Biochemist: What are we starting from?

The target, plastid ribosomal protein bS20c: MANTKSALKSIKKSTRNYIRNRSNKSAVRTIYKRCVNSIAEYTDDTASKVQHQLNFTYSKLDKAVKQGIYHKNKAARKKAQLARLLKLKLNN

The starting nanobody: EVKLVESGGGLVQPGGSLRLSCAASGSISSFLIIGWYRQTPGKQRDLVADIVSFVDTFYGDSVKGRFTISRDNTKNTVYLQMNSLKPEDTAVYYCYGKLGKKNEYWGQGTQVTVSS

This is the structural model for those sequences.
Amino acid sequence: MANTKSALKSIKKSTRNYIRNRSNKSAVRTIYKRCVNSIAEYTDDTASKVQHQLNFTYSKLDKAVKQGIYHKNKAARKKAQLARLLKLKLNN
Amino acid sequence: EVKLVESGGGLVQPGGSLRLSCAASGSISSFLIIGWYRQTPGKQRDLVADIVSFVDTFYGDSVKGRFTISRDNTKNTVYLQMNSLKPEDTAVYYCYGKLGKKNEYWGQGTQVTVSS
């Protein structure tokens, strides 16, 4: 039974990486949904808060790409969707 | 008081290029939307390009692939690079910005004429 300890170490590492990546992906999705809601509830009194939330969410989407959680194109689509929502809200 | 001042308009031949600049008296990072509209006489102003927040850009269909909007936060300026210009691009170009739903600002406009 060669390398049984090495196989167990490799499985333990893969499990740790999977759990961390799943948690990070869930956090990004939560941040995205919060940003959508913030835009939906936009008023001029909340403009600064909405801009800060939008910038925070963009930063987290970029981080998700660097972490390998999202492909570059998925992050770009998510950013464009948020920007389109804000533009519609400001013009209505 | 926020002011937007355009420059860089002029006469250019078809196929040529121009770069428009819009200088803001306040920080351009405060604008939720900043960009460019254009108007021909007797018509409504049409979206050319804008930047929403800091990152995402939108273009009118007739200018996609030919025009590029950008900004330089250190110079507090937004630019419109116009390539492969056509006679139908002839218009007054206005810098435009929104700080919020109610706070919108327009520059005085700069004429772009594309003619052989």
């Amino acid at each position: 039974m060669a390398n049984t300890k090495s196989a167990l170490k490799s499985i333990k590492k893969s499990t740790r990486n999977y759990i961390r990546n799943r948690s990070n992906k869930s956090a990004v999705r939560t941040i995205y949904k919060r940003c959508v809601n913030s835009i939906a509830e936009y008023t001029d009194d909340t403009a600064s808060k909405v801009q800060h939330q939008l910038n925070f969410t963009y930063s987290k989407l970029d981080k998700a790409v660097k972490q390998g959680i999202y492909h570059k194109n998925k992050a770009a689509r998510k950013k464009a969707q948020l920007a389109r929502l804000l533009k519609l809200k400001l013009n209505n | 008081e926020v002011k937007l001042v355009e420059s860089g308009g002029g006469l250019v031949q078809p196929g040529g290029s121009l770069r428009l600049s819009c200088a803001a008296s306040g920080s351009i990072s405060s604008f939720l939307i900043i960009g460019w509209y254009r108007q021909t006489p007797g018509k409504q102003r049409d979206l050319v390009a804008d930047i929403v927040s800091f990152v995402d850009t939108f273009y009118g269909d007739s200018v996609k692939g030919r025009f590029t909007i950008s900004r330089d936060n250190t110079k507090n300026t937004v630019y419109l690079q116009m390539n492969s210009l056509k006679p139908e691009d002839t218009a007054v170009y206005y810098c435009y910005g929104k700080l919020g739903k109610k706070n919108e600002y327009w520059g005085q406009g700069t004429q772009v004429t594309v003619s052989s």

Structural biologist: The nanobody's CDR1 and CDR2 lie against the target's helices, with binder Asp50 forming a salt bridge to target Lys87, while CDR3 reaches target loop residues Asp44 and Asn92. Numbering is sequential along each chain, not an antibody scheme. Every structure and outcome here is a computed prediction rather than a measurement.

Biochemist: What does L32S/V52W/D56F do to the nanobody?

Structural biologist: Leu32 packs against target Tyr42, Gln51 and Leu90, and Val52 against Ala83 and Lys87. Asp56 hydrogen-bonds to target Tyr58 and the Ala80 backbone. Predicted binding is much weaker, with no reliable placement. Lost leucine packing or crowding by the rings could be responsible.

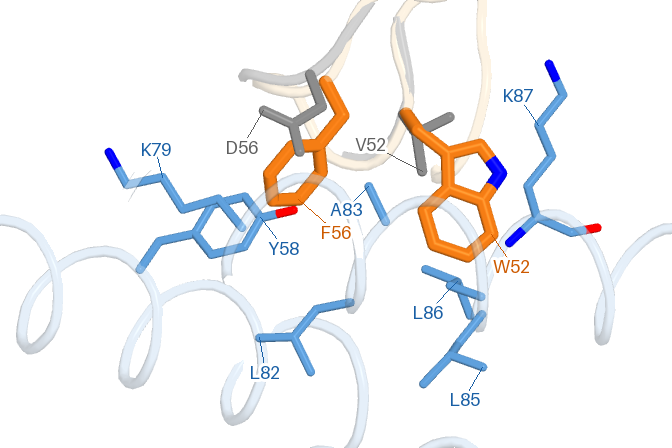
D56F and V52W overlaid on the earlier pose near target Tyr58, Ala83 and Lys87, with old side chains gray, new ones orange and target residues blue. Here and below, any dashes link polar atoms that lie close in one sampled model; some don't hold up in repeat predictions, and the text doesn't count them.

Biochemist: And F58V/K102R?

Structural biologist: Phe58 covers target Ala83, Arg84 and Lys87, and Lys102's backbone bonds to Asp44. Modelled binding weakens. Val58 only grazes target Lys87, and Arg102 hardly reaches Asp44. Valine is probably too short to replace the ring, though either mutation could contribute.

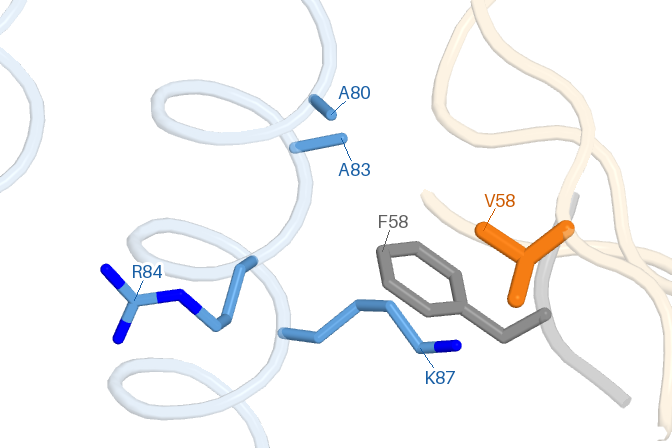
F58V beside target Ala83, Arg84 and Lys87.

Biochemist: What about F31Y/L32A/F54M?

Structural biologist: Phe31 brushes target Gln51, Leu32 sits on Tyr42, Gln51 and Leu90, and Phe54 rests on Asn55. Expected binding is far weaker, and the pose uncertain. Shrinking Leu32 again may leave a hydrophobic gap.

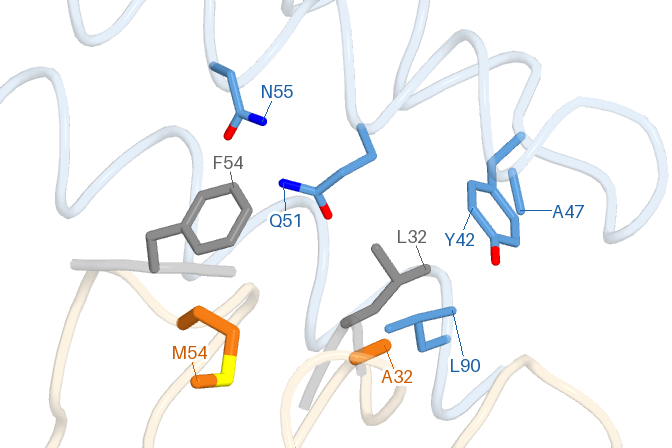
L32A and F54M with target Tyr42, Gln51, Asn55 and Leu90.

Biochemist: How does D50P/F58R/G100R fare?

Structural biologist: Asp50 and Phe58 both engage target Lys87, while Gly100 skims Tyr42, Asp44 and Leu90. Predicted binding is much weaker, without a dependable pose. Removing an acid and adding arginines plausibly clashes with this basic surface.

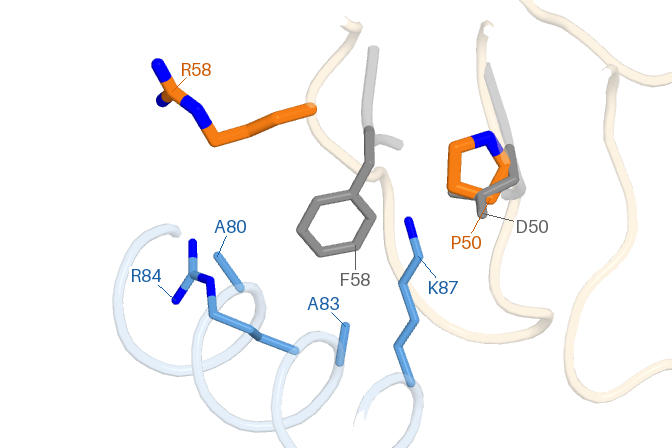
F58R and D50P overlaid on the earlier pose near target Arg84 and Lys87.

Biochemist: And D50W/K98L?

Structural biologist: Asp50 pairs with target Lys87, and Lys98 leans on Leu90. The model gives far weaker binding and no settled arrangement. Tryptophan cannot make the salt bridge, which may explain it.

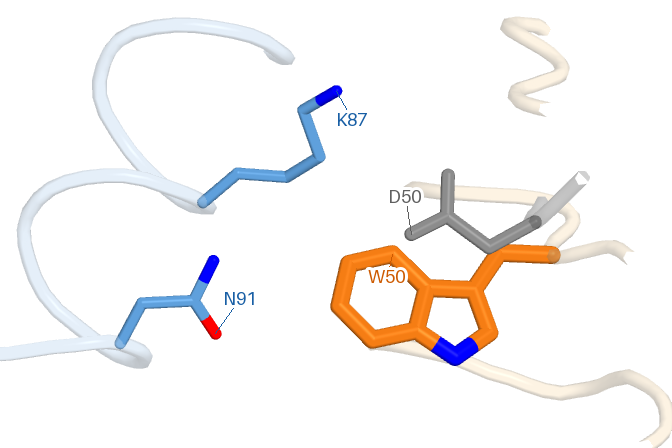
D50W near target Lys87 and Asn91.

Biochemist: What happens with L32M/S53R/D56M/K101D?

Structural biologist: Leu32 and Lys101 share target Leu90, Ser53 hydrogen-bonds to Asn55, and Asp56 to Tyr58. Lys101 also bonds to Asp44 and Asn92. Computed binding becomes much weaker. No trustworthy pose emerges, and with so much altered the cause is unclear.

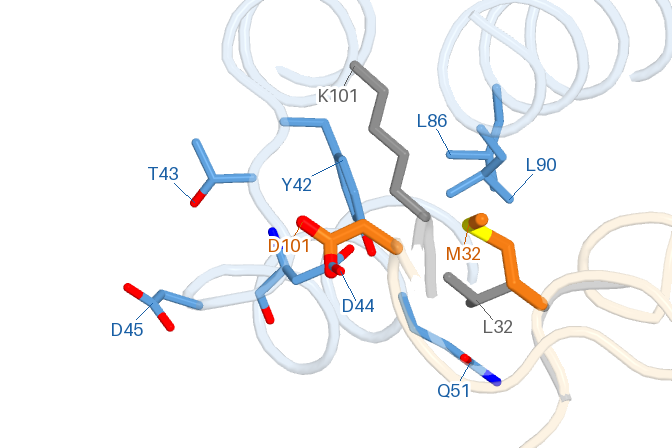
K101D and L32M overlaid on the earlier pose near target Tyr42, Asp44 and Leu90.

Biochemist: And V52R/S53K?

Structural biologist: Val52 nestles against target Ala83 and Lys87, and Ser53 bonds to Asn55. Much weaker binding is predicted, with no clear docking. Long, positive side chains probably fit poorly so near target Lys87.

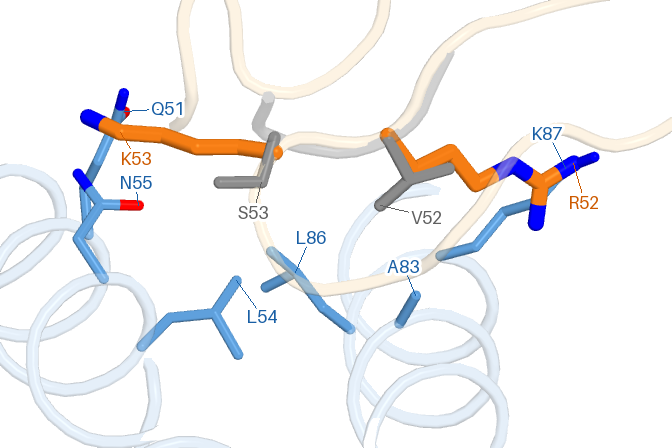
V52R and S53K overlaid on the earlier pose near target Asn55, Ala83 and Lys87.

Biochemist: What about F54G/V55F/K102S?

Structural biologist: Phe54 contacts target Asn55, Val55 contacts Tyr58, and Lys102's backbone holds Asp44. Modelled binding is far weaker and the placement unreliable. Glycine may loosen CDR2, but nothing isolates it.

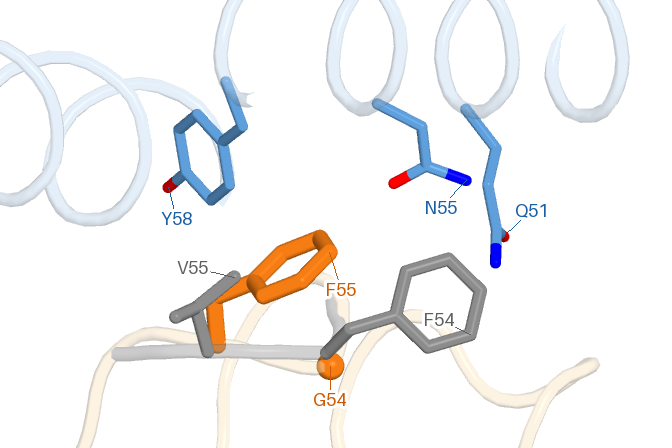
V55F and F54G overlaid on the earlier pose near target Asn55 and Tyr58.

Biochemist: And I33R/V55G/L99I/G100S?

Structural biologist: Ile33 packs against target Lys87 and Leu90, and Val55 against Tyr58. Leu99 and Gly100 lightly touch the region around target Tyr42. Expected binding comes out much weaker, with no firm pose. Arg33 might be repelled by target Lys87, and Gly55 has no side chain to pack.

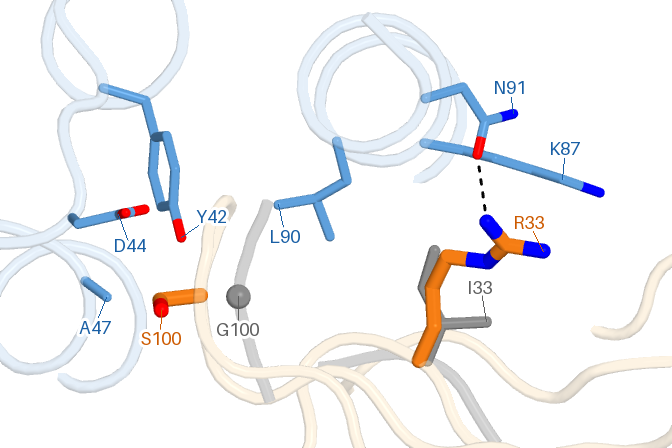
I33R and G100S with target Asp44, Lys87 and Leu90.

Biochemist: What does I33F/S53R/F54V/F58R give?

Structural biologist: Ile33 and Phe58 flank target Lys87, while Ser53 and Phe54 meet Asn55. The prediction is far weaker binding and an unresolved pose. Extra bulk and positive charge are plausible causes.

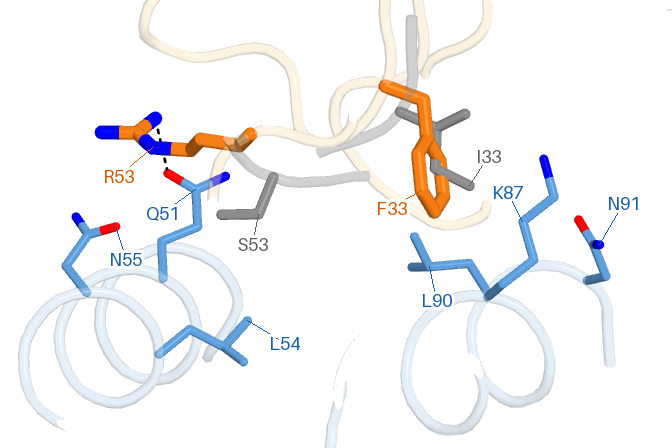
S53R and I33F with target Asn55, Lys87 and Leu90.

Biochemist: And T57S/G100S/K101R/K102S?

Structural biologist: Thr57 has no steady contact, and Gly100 only skims the target. Lys101 and Lys102 bond to target Asp44 through their backbones, with Lys101 also on Leu90 and Asn92. Predicted binding is stronger, making this the current lead.

Ser100 now packs on target Asp44, and Ser102 adds a side-chain hydrogen bond to it. Arg101 gains packing and a backbone bond with target Tyr42, despite approaching positive Lys89. Ser57 stays uninvolved. A fuller grip on this loop probably helps. Both G100S and K102S appeared in much weaker predictions earlier, so their companions matter.

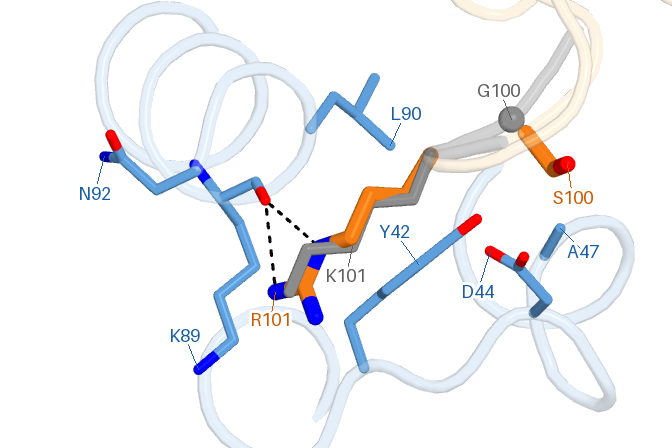
K101R and G100S with target Tyr42, Asp44, Lys89 and Leu90.

Biochemist: On that design, what about S30K/I33L/V55F?

Structural biologist: Ser30 grazes target Gln51, Ile33 contacts Lys87 and Leu90, and Val55 now touches Leu54, Asn55 and Tyr58. Modelled binding strengthens, and this becomes the current lead.

Phe55 packs on target Asn55 and Tyr58, Leu33 keeps Lys87, and Lys30 remains peripheral. Binder Leu32 shifts from target Tyr42 to Ala47. A ring against the tyrosine may help, though the contacts don't clearly explain the gain.

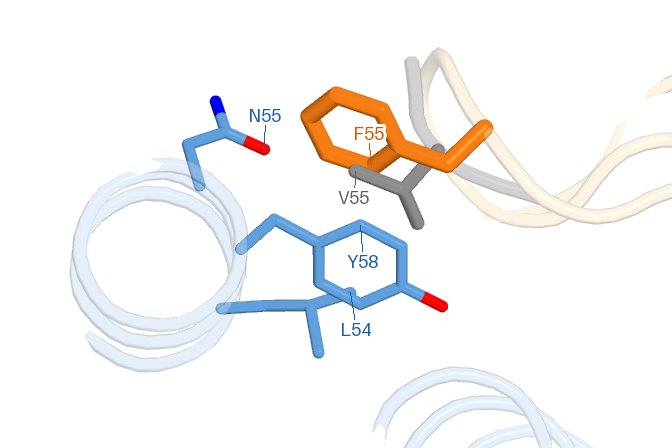
V55F beside target Leu54, Asn55 and Tyr58.

Biochemist: And F31L/S100T?

Structural biologist: Phe31 brushes target Gln51, and Ser100 rests on Asp44. Predicted binding is essentially unchanged, so the current lead stays. Thr100 bonds to target Asp44 and reaches Ala47, Leu32 regains Tyr42, and Leu31 remains marginal. Added contacts need not improve a prediction.

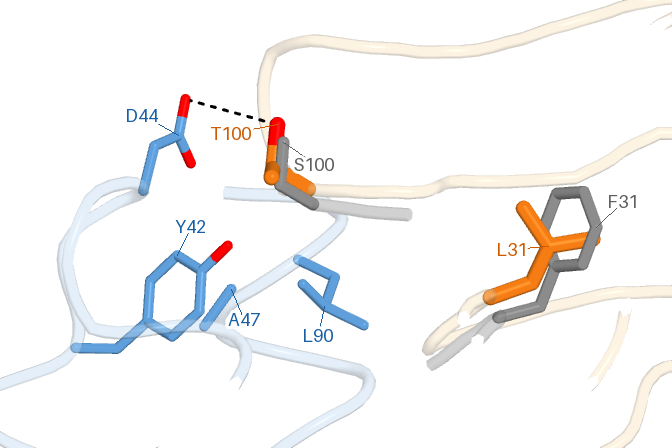
S100T and F31L with target Tyr42, Asp44 and Ala47.

Biochemist: What of L33H/V52L/S100D/S102G?

Structural biologist: Leu33 contacts target Lys87, Val52 sits on Ala83, Leu86 and Lys87, and both serines engage Asp44. Computed binding is much weaker, with no convincing pose. Asp100 could repel target Asp44, while Gly102 gives up the hydroxyl that bonds to it.

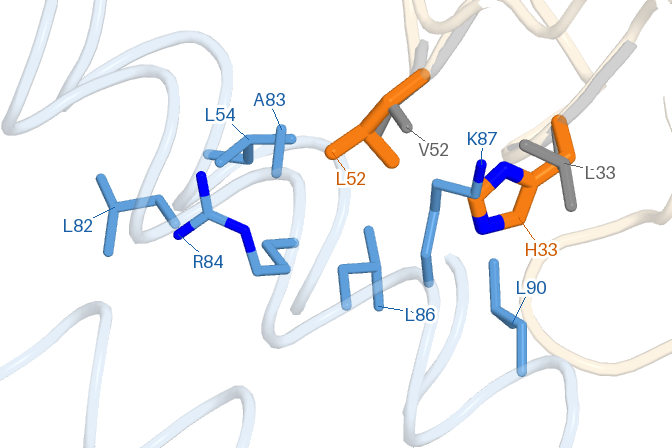
V52L and L33H overlaid on the earlier pose near target Ala83, Leu86 and Lys87.

Biochemist: And I34M/D56V?

Structural biologist: Ile34 makes no lasting target contact. Asp56 bonds to target Tyr58 and the Ala80 backbone, and packs on Tyr58 and Ala83. Stronger binding is predicted, so both mutations join the current lead.

Val56 packs against target Tyr58, Lys79 and Ala83, while Met34 stays off the interface. Binder Val52 loses target Lys87, and Phe54 loses Asn55. A compact hydrophobe may suit this patch by avoiding the cost of burying a charge, although Met34 could act indirectly.

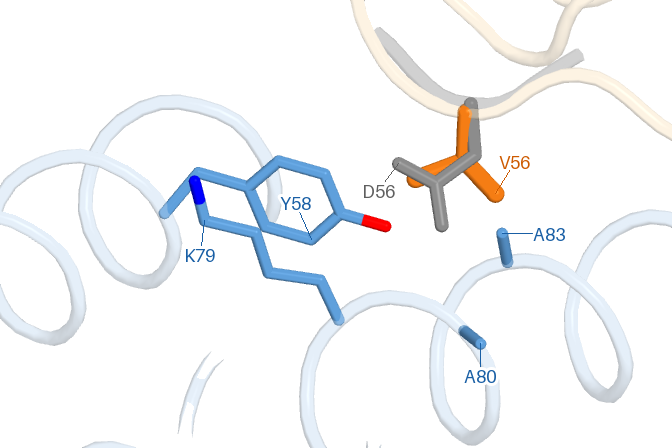
D56V with target Tyr58, Lys79, Ala80 and Ala83.

Biochemist: How about D50K/F55L/R101Q?

Structural biologist: Asp50 pairs with target Lys87, Phe55 lies on Asn55 and Tyr58, and Arg101 engages Tyr42, Asp44, Leu90 and Asn92. Expected binding turns far weaker and the pose doubtful. Lys50 probably replaces attraction with repulsion.

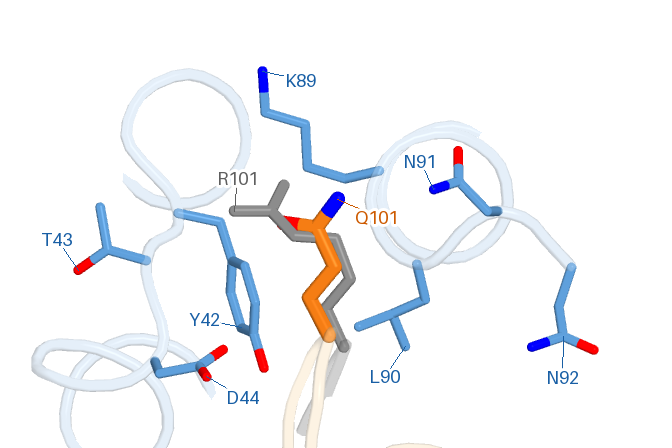
R101Q with target Tyr42, Asp44, Leu90 and Asn92.

Biochemist: And D50F/S102G?

Structural biologist: Asp50 holds target Lys87, and Ser102 holds Asp44. The model predicts much weaker binding, without a reliable orientation. Both mutations remove polar anchors, so either could be responsible.

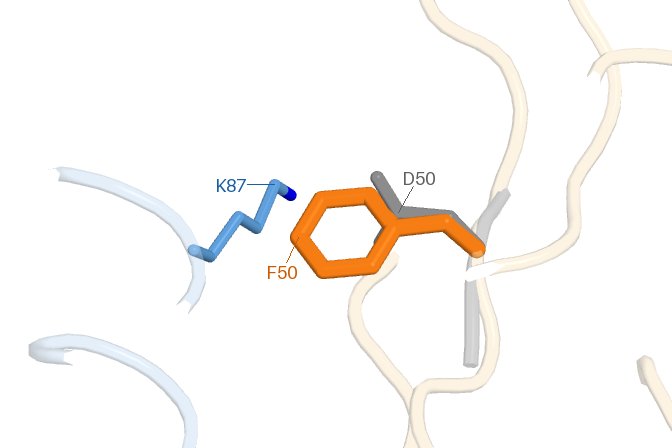
D50F overlaid on the earlier pose beside target Lys87.

Biochemist: What about L33E/S102P?

Structural biologist: Leu33 packs on target Lys87 and Leu90, and Ser102 bonds to Asp44 through backbone and side chain. Predicted binding is far weaker, with no stable placement. Glutamate may suit target Leu90 poorly, and proline has neither a backbone NH nor a hydroxyl to donate.

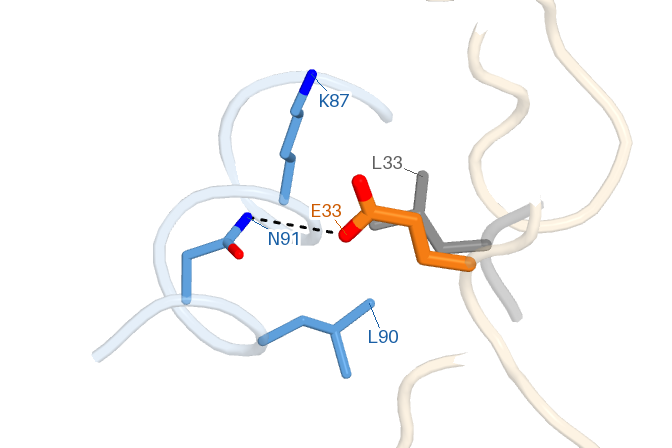
L33E near target Lys87, Leu90 and Asn91.

Biochemist: Which design comes out best overall?

Structural biologist: The one carrying S30K/I33L/I34M/V55F/D56V/T57S/G100S/K101R/K102S. Its predicted binding is much stronger than the starting design's, and its modelled interface is confident.

Its sequence is: EVKLVESGGGLVQPGGSLRLSCAASGSISKFLLMGWYRQTPGKQRDLVADIVSFFVSFYGDSVKGRFTISRDNTKNTVYLQMNSLKPEDTAVYYCYGKLSRSNEYWGQGTQVTVSS

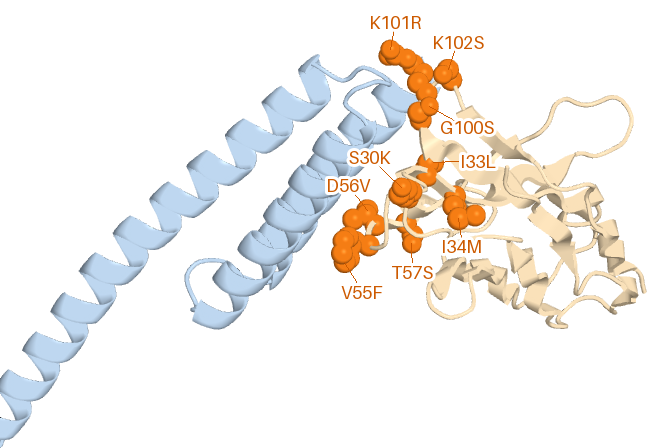
The whole final complex, with the target pale blue, the binder pale orange and side chains that differ from the start as orange spheres.

Biochemist: So what does this target want from a binder?

Structural biologist: Every round combined mutations, so individual preferences are inferences. The predictions favor binder Asp50 opposite target Lys87, surrounded by hydrophobic packing: leucines at 32 and 33 against target Leu90, and Val52 and Phe58 against Ala83. They favor binder Phe55 and Val56 around target Tyr58, and a small Ser53 bonding to Asn55. In CDR3, they favor Ser100 or Thr100, Arg101 and Ser102 around target Tyr42 and Asp44, with Lys98 on Leu90.

They argue against replacing binder Asp50, shrinking Leu32 or Phe58, enlarging Val52, adding positive charge at 33, 52, 53 or 58, and putting glycine or proline at 102.